# Editing a minibinder against a weevil globin

The target is a globin domain-containing protein from Curculionoidea.

Target sequence: MGVYVSQLWGTGRTDDADPVTGLTSRDKYLITKTWARLSNGDAAVQTGVAIFLALFKKHPKYHQLFPFRDTPLEELPKNNRFRAHCVSLMYSFTSIVQNIENTVLLQELLTKQGVAHVPRKVPVHAYEELRIVLMELFSTLMNDEEQKSWEKFLKLGFSIISDGATKASEKI

Starting minibinder: MSEEEEFFERLFSLFMKLLEEDAEKAIEVFESFRSRVSSGFFSPSEKLRIFRELAEEVFSPEIVERVFS

Structure prediction before any mutation:
């Protein structure tokens, strides 16, 4: 009990899970800290490149949804349309992580992402496939505690994104 | 900064450099590395050695020497 008080003050609490999101202060700290590492400066675009190439390698059908569908994977990192998409992905992630402390705003940002993907005809199950790819990438770059926080965060986030996309599709 | 944090920063830096050289090969090396280290217990220095060895299987010696220098 005394050890928990000292630990909680310095690196975030583990007994204060948000009743809606399930994220503790510790989860939010670890997610913010690790994301800063993966998105730092020049690495930001390259992290997006790694995410999309890993996704396209595992699920080639998603490559076919983009204007650069005829560009082979080996050439995508130099393709400016692809790089712009990587930048957009990384900004979306950063925006979401930066608001992780505000549950109401976080949920609205995630819903908006889901709605925004409806015109692109992204199938709802693609978010689960992306989540798996992200965890495969992140698990190797993070310790066990950080991975657990990210898995919790990604499951929450893609659930909200999927719900937003589903609701937007039904209104048509 | 802890030894663990230094390891993850170094691994990430190496992966980003390989990605710049050949992104498809870099992903292959990274996937092989993930599989290899999940099957055992390795120190940070052992993991970096394994990552280099896997890169040597796929990238030219010139590229590996430049990236891991």
């Amino acid at each position: 009990m005394g050890v928990y008080v000292s630990q909680l003050w310095g690196t975030g609490r583990t007994d204060d899970a948000d009743p809606v999101t399930g994220l503790t202060s510790r989860d939010k700290y670890l997610i913010t800290k690790t994301w800063a590492r993966l998105s730092n400066g020049d690495a930001a675009v390259q992290t997006g490149v790694a995410i999309f190439l890993a996704l396209f390698k595992k699920h080639p059908k998603y490559h076919q949804l983009f204007p650069f569908r005829d560009t082979p994977l080996e050439e995508l990192p130099k393709n400016n349309r692809f790089r712009a998409h990587c930048v957009s992905l990384m900004y979306s992630f950063t925006s979401i992580v930066q608001n992780i402390e505000n549950t109401v705003l976080l949920q609205e940002l995630l819903t908006k992402q889901g709605v925004a993907h409806v015109p692109r005809k992204v199938p709802v199950h693609a978010y689960e496939e992306l989540r798996i790819v992200l965890m495969e990438l992140f698990s190797t770059l993070m310790n066990d505690e950080e991975q657990k926080s990210w898995e919790k965060f990604l499951k929450l986030g893609f659930s909200i994104i999927s719900d937003g996309a589903t609701k937007a599709s039904e209104k048509i | 900064m802890s030894e663990e944090e230094e390891f993850f920063e170094r691994l990430f830096s190496l992966f980003m450099k390989l990605l710049e050289e050949d992104a498809e090969k870099a992903i292959e090396v990274f996937e092989s590395f993930r599989s290899r280290v999940s099957s055992g217990f390795f120190s940070p220095s052992e993991k970096l050695r394994i990552f280099r060895e896997l890169a040597e299987e796929v990238f030219s010696p010139e590229i590996v020497e430049r990236v891991f220098s």

All structures and binding changes described here are computed predictions rather than experimental observations.

## Along the binder's first helix

Q: In round 1, what does p.Glu9Val do to the starting binder?

A: The variant underperforms badly in silico. Binder Glu9 originally rests against target Arg37, but with valine no reliable complex is predicted. Losing an acid beside arginine may matter, as may valine's poor fit to helices.

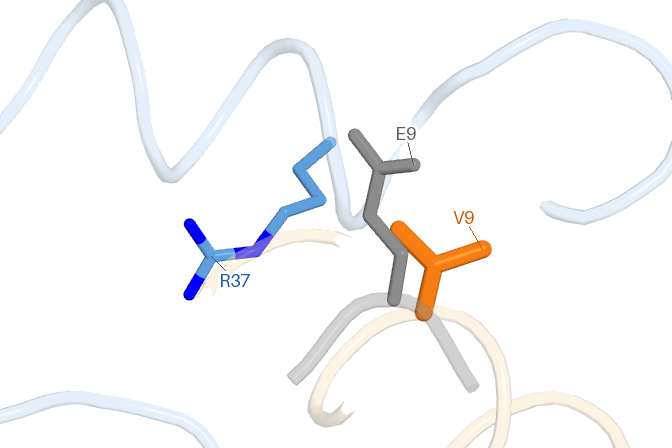
The p.Glu9Val edit beside target Arg37, with the old side chain gray, the new one orange and the target residue blue. Each close-up shows one of several predicted models, with close polar atoms joined by dashes; some don't hold up in repeat predictions, and the text doesn't count them.

Q: Round 2 tries p.Met16Gln. How does a polar side chain fare here?

A: A much weaker binder is expected. Gln16 keeps methionine's contact with target Gln46 and adds target Ala43, while binder Leu19 loses its hold on Gln46. The side chains are similar in size, so this site may prefer a nonpolar one.

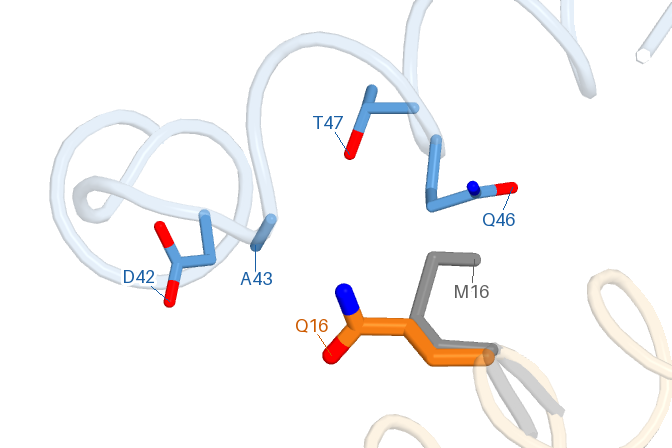
The p.Met16Gln edit with target Asp42, Ala43, Gln46 and Thr47.

Q: What follows from p.Glu4Asp, p.Leu11Met and p.Glu20Lys in round 3?

A: Together they underperform in silico. The shorter Asp4 still hydrogen-bonds to target Asn143 but no longer packs against it. Met11 only grazes target Thr140 and Leu141, whereas Leu11 sits against Leu141. Binder position 20 stays marginal to target Gln46. Looser packing plausibly outweighs a new contact between binder Phe8 and target Thr140.

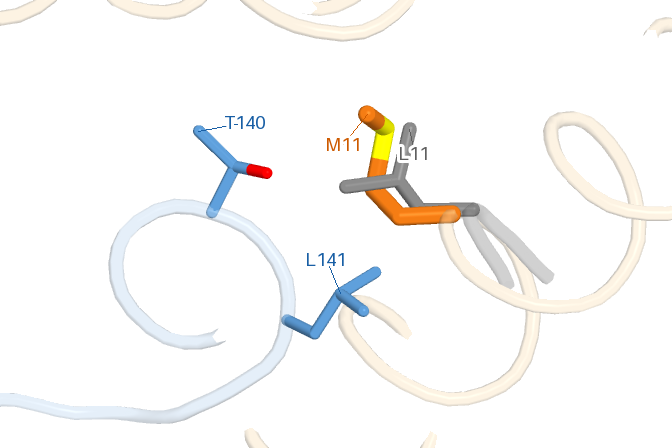
The p.Leu11Met edit with target Thr140 and Leu141.

## Across both contacting helices

Q: Round 4 combines p.Glu5Val, p.Leu19Ile and p.Glu28Met. What happens?

A: Predicted binding is far weaker, and no dependable pose emerges. The edits remove binder Glu5's salt bridge to target Lys33 and reshape Leu19, which lies against target Gln46, Val49 and Ala50. Binder Glu28 only skims target Lys57 beforehand, but no single edit can be blamed or cleared.

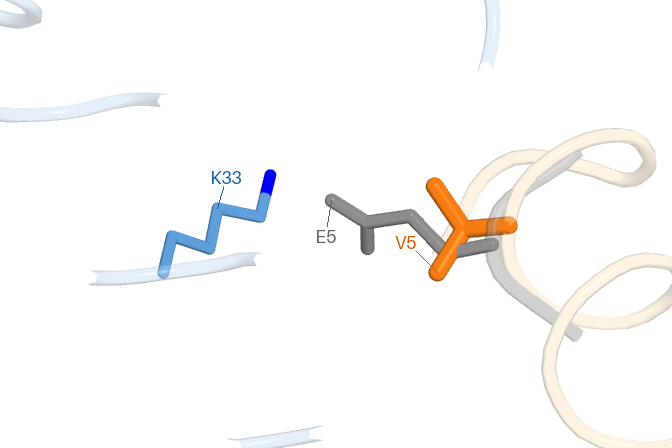
The p.Glu5Val edit near target Lys33, with the variant superimposed on the earlier pose.

Q: How do p.Phe15Ile, p.Glu20Gln and p.Glu24Asp fare in round 5?

A: They underperform heavily in silico, leaving the binder's placement uncertain. Binder Phe15 normally meets target Ala50 and Leu137, a nonpolar patch that the smaller isoleucine may fill poorly. Asp24 retains the negative charge that Glu24 holds near target Glu74, while Glu20 has little contact with target Gln46 to lose.

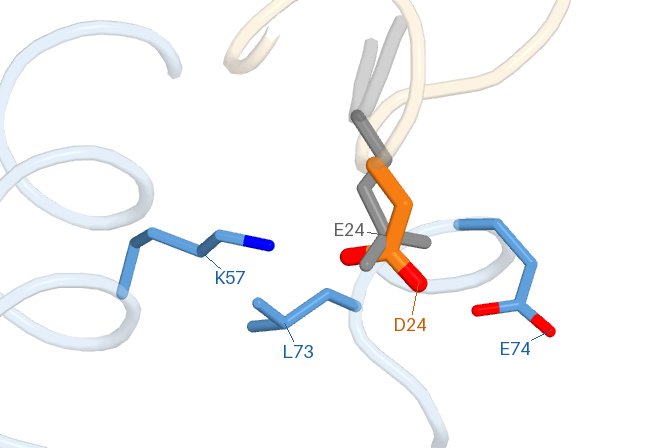
The p.Glu24Asp edit with target Lys57, Leu73 and Glu74.

Q: What is the effect of p.Ala23Asn, in the second helix, in round 6?

A: The variant is expected to be a far weaker binder. Ala23 only brushes target Leu53 and Pro77, yet asparagine yields no trustworthy complex. Those faint contacts do not explain the loss, though a larger polar group may suit such nonpolar neighbors poorly.

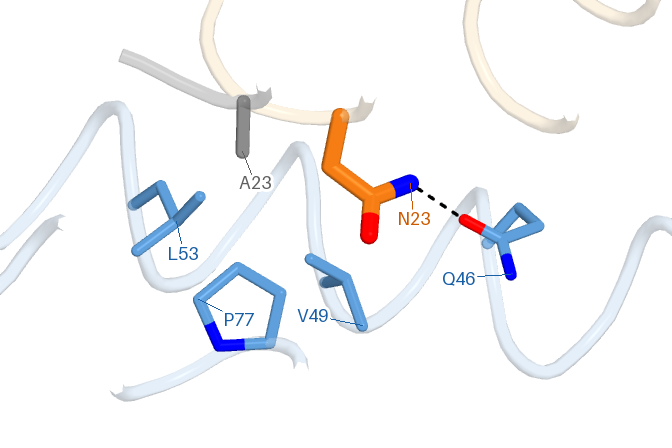
The p.Ala23Asn edit with target Gln46, Val49, Leu53 and Pro77.

Q: Round 7 brings p.Phe8Met, p.Phe30Tyr and p.Phe33Ser. What is the result?

A: The design underperforms severely in silico, with no settled pose. Beforehand, binder Phe8 covers target Leu141, Met142 and Asn143; Phe30 meets target Leu137, Thr140 and Leu141; and Phe33 touches Thr140. Removing two rings and adding a hydroxyl to another probably disrupts this hydrophobic cluster.

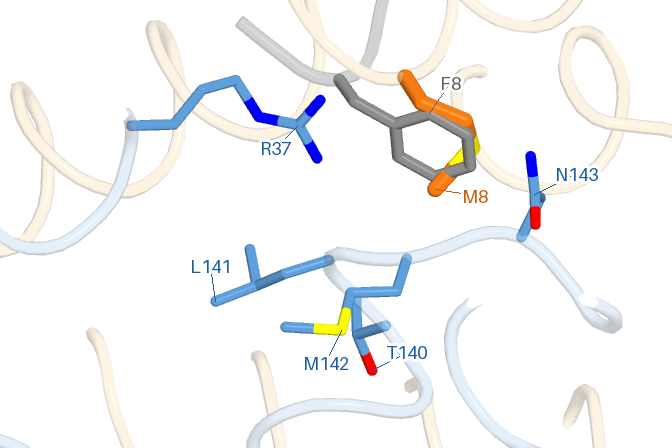
The p.Phe8Met edit with target Arg37 and Thr140 through Asn143.

Q: In round 8, how do p.Ile27Val, p.Glu31Leu and p.Phe33Tyr compare with the start?

A: They outperform it in silico and are carried forward as the working design. Where Ile27 meets target Leu53, the smaller Val27 also reaches target Ala50, Ala54 and Lys57. Leu31 makes only light contact and gives up Glu31's salt bridge to Lys57, but binder Glu24 takes over that bridge and escapes the like charge of target Glu74. Tyr33 stays on target Thr140. The second helix seems better seated, although binder Phe15 loses target Leu137.

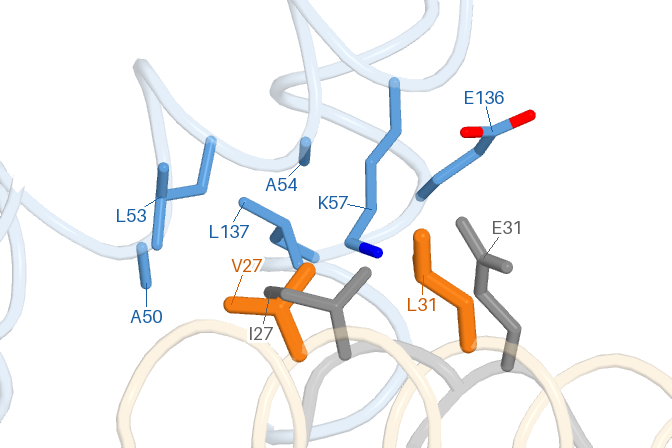
The p.Ile27Val and p.Glu31Leu edits with target Ala50, Leu53, Ala54, Lys57, Glu136 and Leu137.

## Around target Ala43 and Gln46

Q: What does p.Met16Leu do in round 9?

A: Predicted binding is essentially unchanged, so the edit is not kept. Leucine touches target Ala43, as methionine does in the working design. Added contacts, from binder Phe8 to target Thr140 and binder Glu9 to target Arg37, bring no clear benefit.

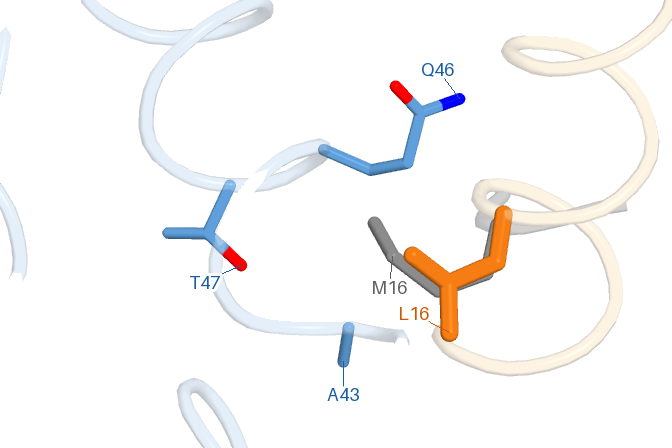
The p.Met16Leu edit with target Ala43, Gln46 and Thr47.

Q: And p.Glu20Asn in round 10?

A: A stronger binder is expected, and the edit joins the working design. Glu20 hardly reaches target Gln46, whereas Asn20 hydrogen-bonds to it. The shorter, neutral amide may be better placed in this setting.

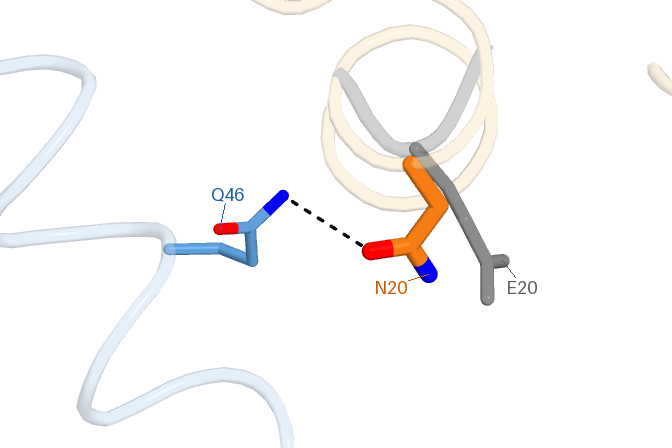
The p.Glu20Asn edit beside target Gln46.

## The hydrophobic center and its rim

Q: Round 11 tests p.Phe8Trp, p.Phe12Gly and p.Glu24Trp. How does the design respond?

A: It underperforms by a wide margin in silico. Binder Phe12 spans target Arg37, Leu38, Ala43 and Leu141, while glycine merely grazes Leu141. Trp8 adds target Thr140, and Trp24 adds target Leu53 but forfeits the salt bridge to Lys57. Binder Glu4 and Leu11 also lose their contacts. Extra bulk elsewhere apparently cannot replace the missing ring.

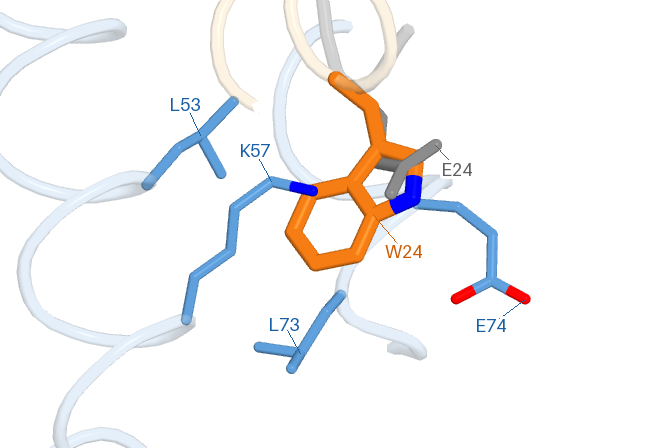
The p.Glu24Trp edit with target Leu53, Lys57, Leu73 and Glu74.

Q: What comes of p.Glu9Asp, p.Phe12Met and p.Val27Arg in round 12?

A: Much weaker binding is expected, and the binder cannot be placed reliably. The edits shorten the acid beside target Arg37 and remove Phe12's ring. They also put a long, positive side chain where Val27 nestles against target Ala50, Leu53, Ala54 and Lys57, which could cause crowding and repulsion.

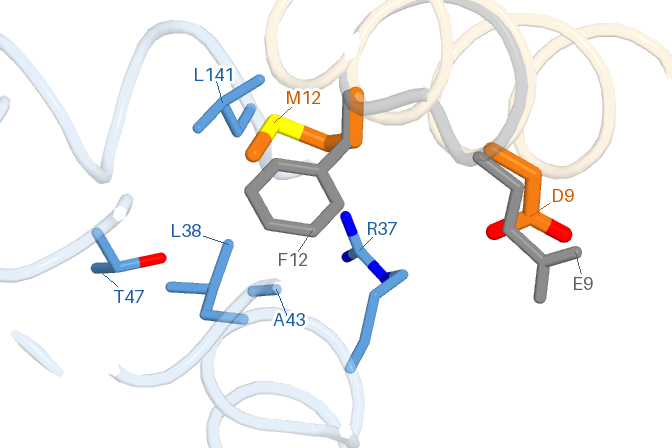
The p.Phe12Met and p.Glu9Asp edits, superimposed on the earlier pose, with target Arg37, Leu38, Ala43, Thr47 and Leu141.

Q: Round 13 introduces p.Met16Leu, p.Glu24Leu and p.Phe30Leu. What do these leucines do?

A: The variant outperforms the working design in silico and replaces it. Leu16 extends from target Ala43 to Asp42 and Gln46. Leu24 stays against target Leu73 and Glu74 without a negative charge, and binder Glu28 inherits the salt bridge to target Lys57. Leu30 keeps target Thr140 and Leu141 but loses Leu137, while binder Val27 releases target Leu53 and Lys57. Since p.Met16Leu alone is neutral in round 9, the gain probably involves the other edits.

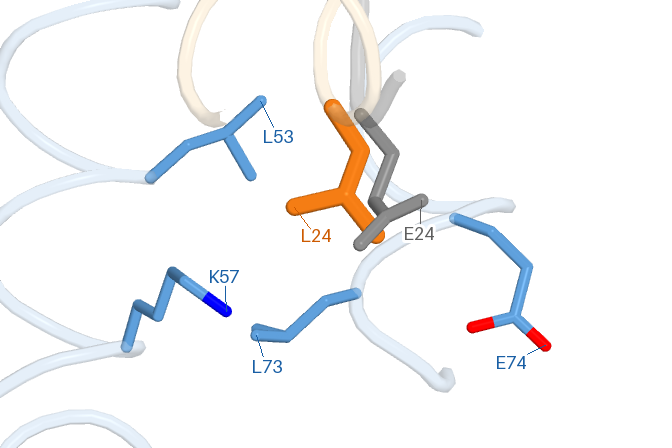
The p.Glu24Leu edit with target Leu53, Lys57, Leu73 and Glu74.

Q: What happens when round 14 restores glutamate with p.Asn20Glu?

A: The two designs perform about equally in silico, and Asn20 stays. Glutamate now also hydrogen-bonds to target Gln46, although binder Leu19's backbone bond to that residue disappears. The bond from position 20 may matter more than which residue supplies it.

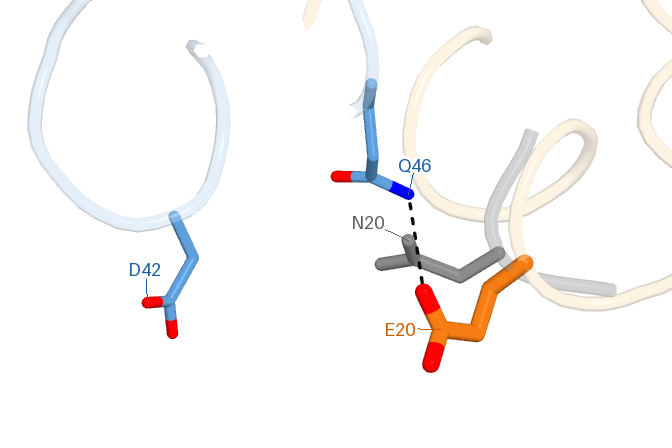
The p.Asn20Glu edit with target Asp42 and Gln46.

Q: How does round 15 turn out, with p.Phe12Tyr, p.Phe15Gly and p.Val27Ala?

A: This is expected to be a much weaker binder. Tyr12 hydrogen-bonds to the backbone of target Leu38 but loses target Ala43. Gly15 abandons target Ala50, and Ala27 only skims target Leu53 and Ala54. Lost nonpolar packing, along with glycine's tendency to loosen helices, is a plausible cause.

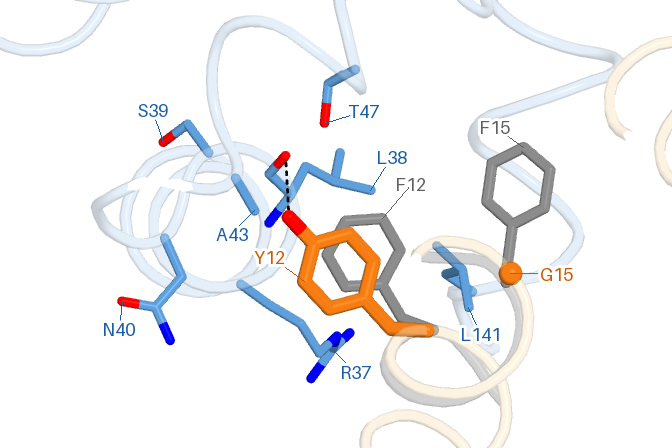
The p.Phe12Tyr and p.Phe15Gly edits with target residues including Arg37, Leu38, Ala43 and Leu141.

Q: In round 16, what does p.Glu9Ile change?

A: The variant ties with the working design in silico and is not kept. Both side chains now only brush target Arg37. Isoleucine, like valine, is uncharged and beta-branched, so neither property alone explains round 1. The surrounding design may determine how much this position matters.

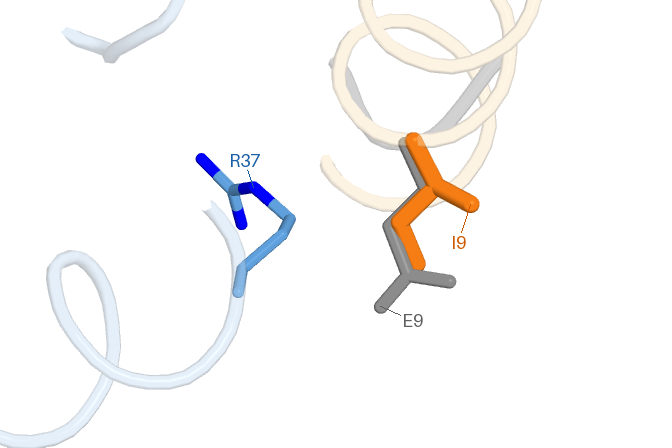
The p.Glu9Ile edit beside target Arg37.

Q: Round 17 makes p.Phe8Leu, p.Phe12Leu and p.Ala23Leu. What is the outcome?

A: In silico, the set underperforms sharply. Leu8 keeps phenylalanine's partners, and Leu23 adds target Gln46 and Val49, but Leu12 loses target Leu38 and Ala43. Binder Glu4 also leaves target Asn143, and Phe15 leaves target Ala50. Leucine may be too small to stand in for these rings.

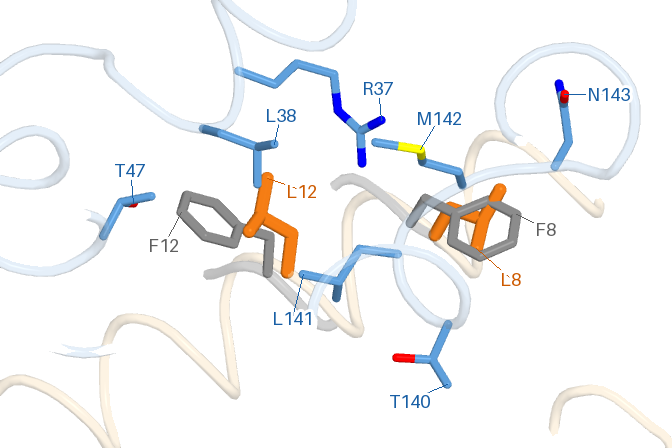
The p.Phe8Leu and p.Phe12Leu edits with target Arg37, Leu38, Thr47 and Thr140 through Asn143.

Q: What do p.Glu5Arg, p.Phe12Asp and p.Leu31Tyr produce in round 18?

A: A far weaker binder is expected, with no credible pose. Arg5 reverses the charge that pairs with target Lys33, and Asp12 puts an acid in a largely nonpolar site. Either could be costly. Leu31 only grazes target Glu136 and Leu137, and tyrosine's effect there is unresolved.

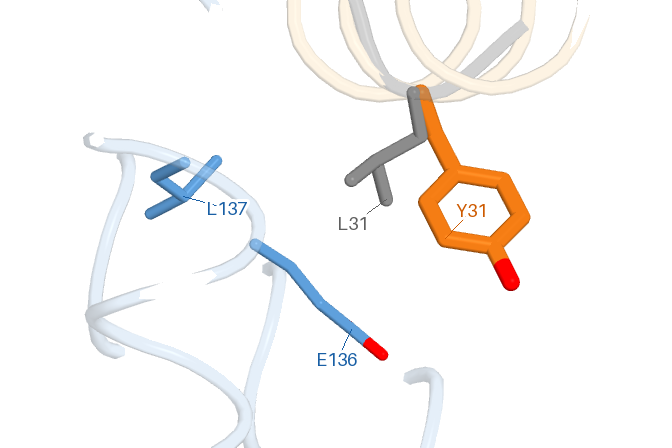
The p.Leu31Tyr edit near target Glu136 and Leu137, superimposed on the earlier pose.

## The whole interface

The working design from round 13 is the best overall and far outperforms the start in silico, with a confidently predicted interface. It carries p.Met16Leu, p.Glu20Asn, p.Glu24Leu, p.Ile27Val, p.Phe30Leu, p.Glu31Leu and p.Phe33Tyr.

Final sequence: MSEEEEFFERLFSLFLKLLNEDALKAVEVLLSYRSRVSSGFFSPSEKLRIFRELAEEVFSPEIVERVFS

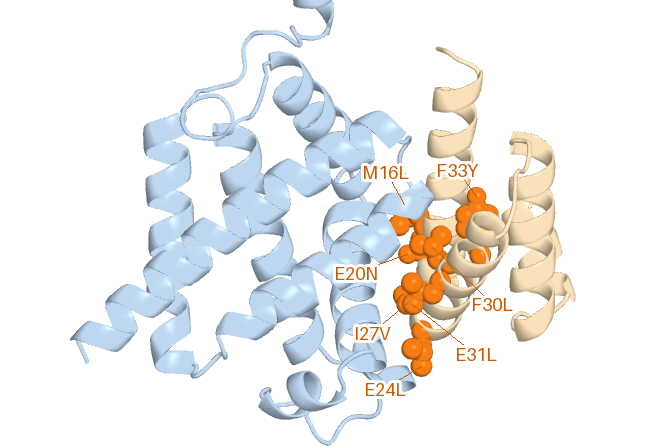
The final complex, with the target pale blue, the binder pale orange and side chains that differ from the start as orange spheres.

The predictions favor a hydrophobic face on the binder's first helix: Phe8, Leu11 and Phe12 around target Leu141, Phe15 and Leu19 on target Ala50, and leucine or methionine at 16. On the second helix, they favor a small Ala23, a compact Val27, Leu24 beside target Leu73 and Glu74, and Leu30 and Tyr33 against target Thr140.

Polar partners complete the modelled interface. Binder Glu5 and Glu28 pair with target Lys33 and Lys57, respectively. Hydrogen bonds link binder Glu4 to target Asn143, Asn20 to target Gln46, and Arg34 to target Glu136 and Ser139.

The predictions disfavor glutamine at binder position 16, asparagine at 23 and, at least in the starting design, valine at 9. Every variant replacing binder Glu5, Phe8, Phe12 or Phe15 also underperforms greatly in silico. Those edits always come with others, so keeping these residues is prudent, though their individual importance remains an inference.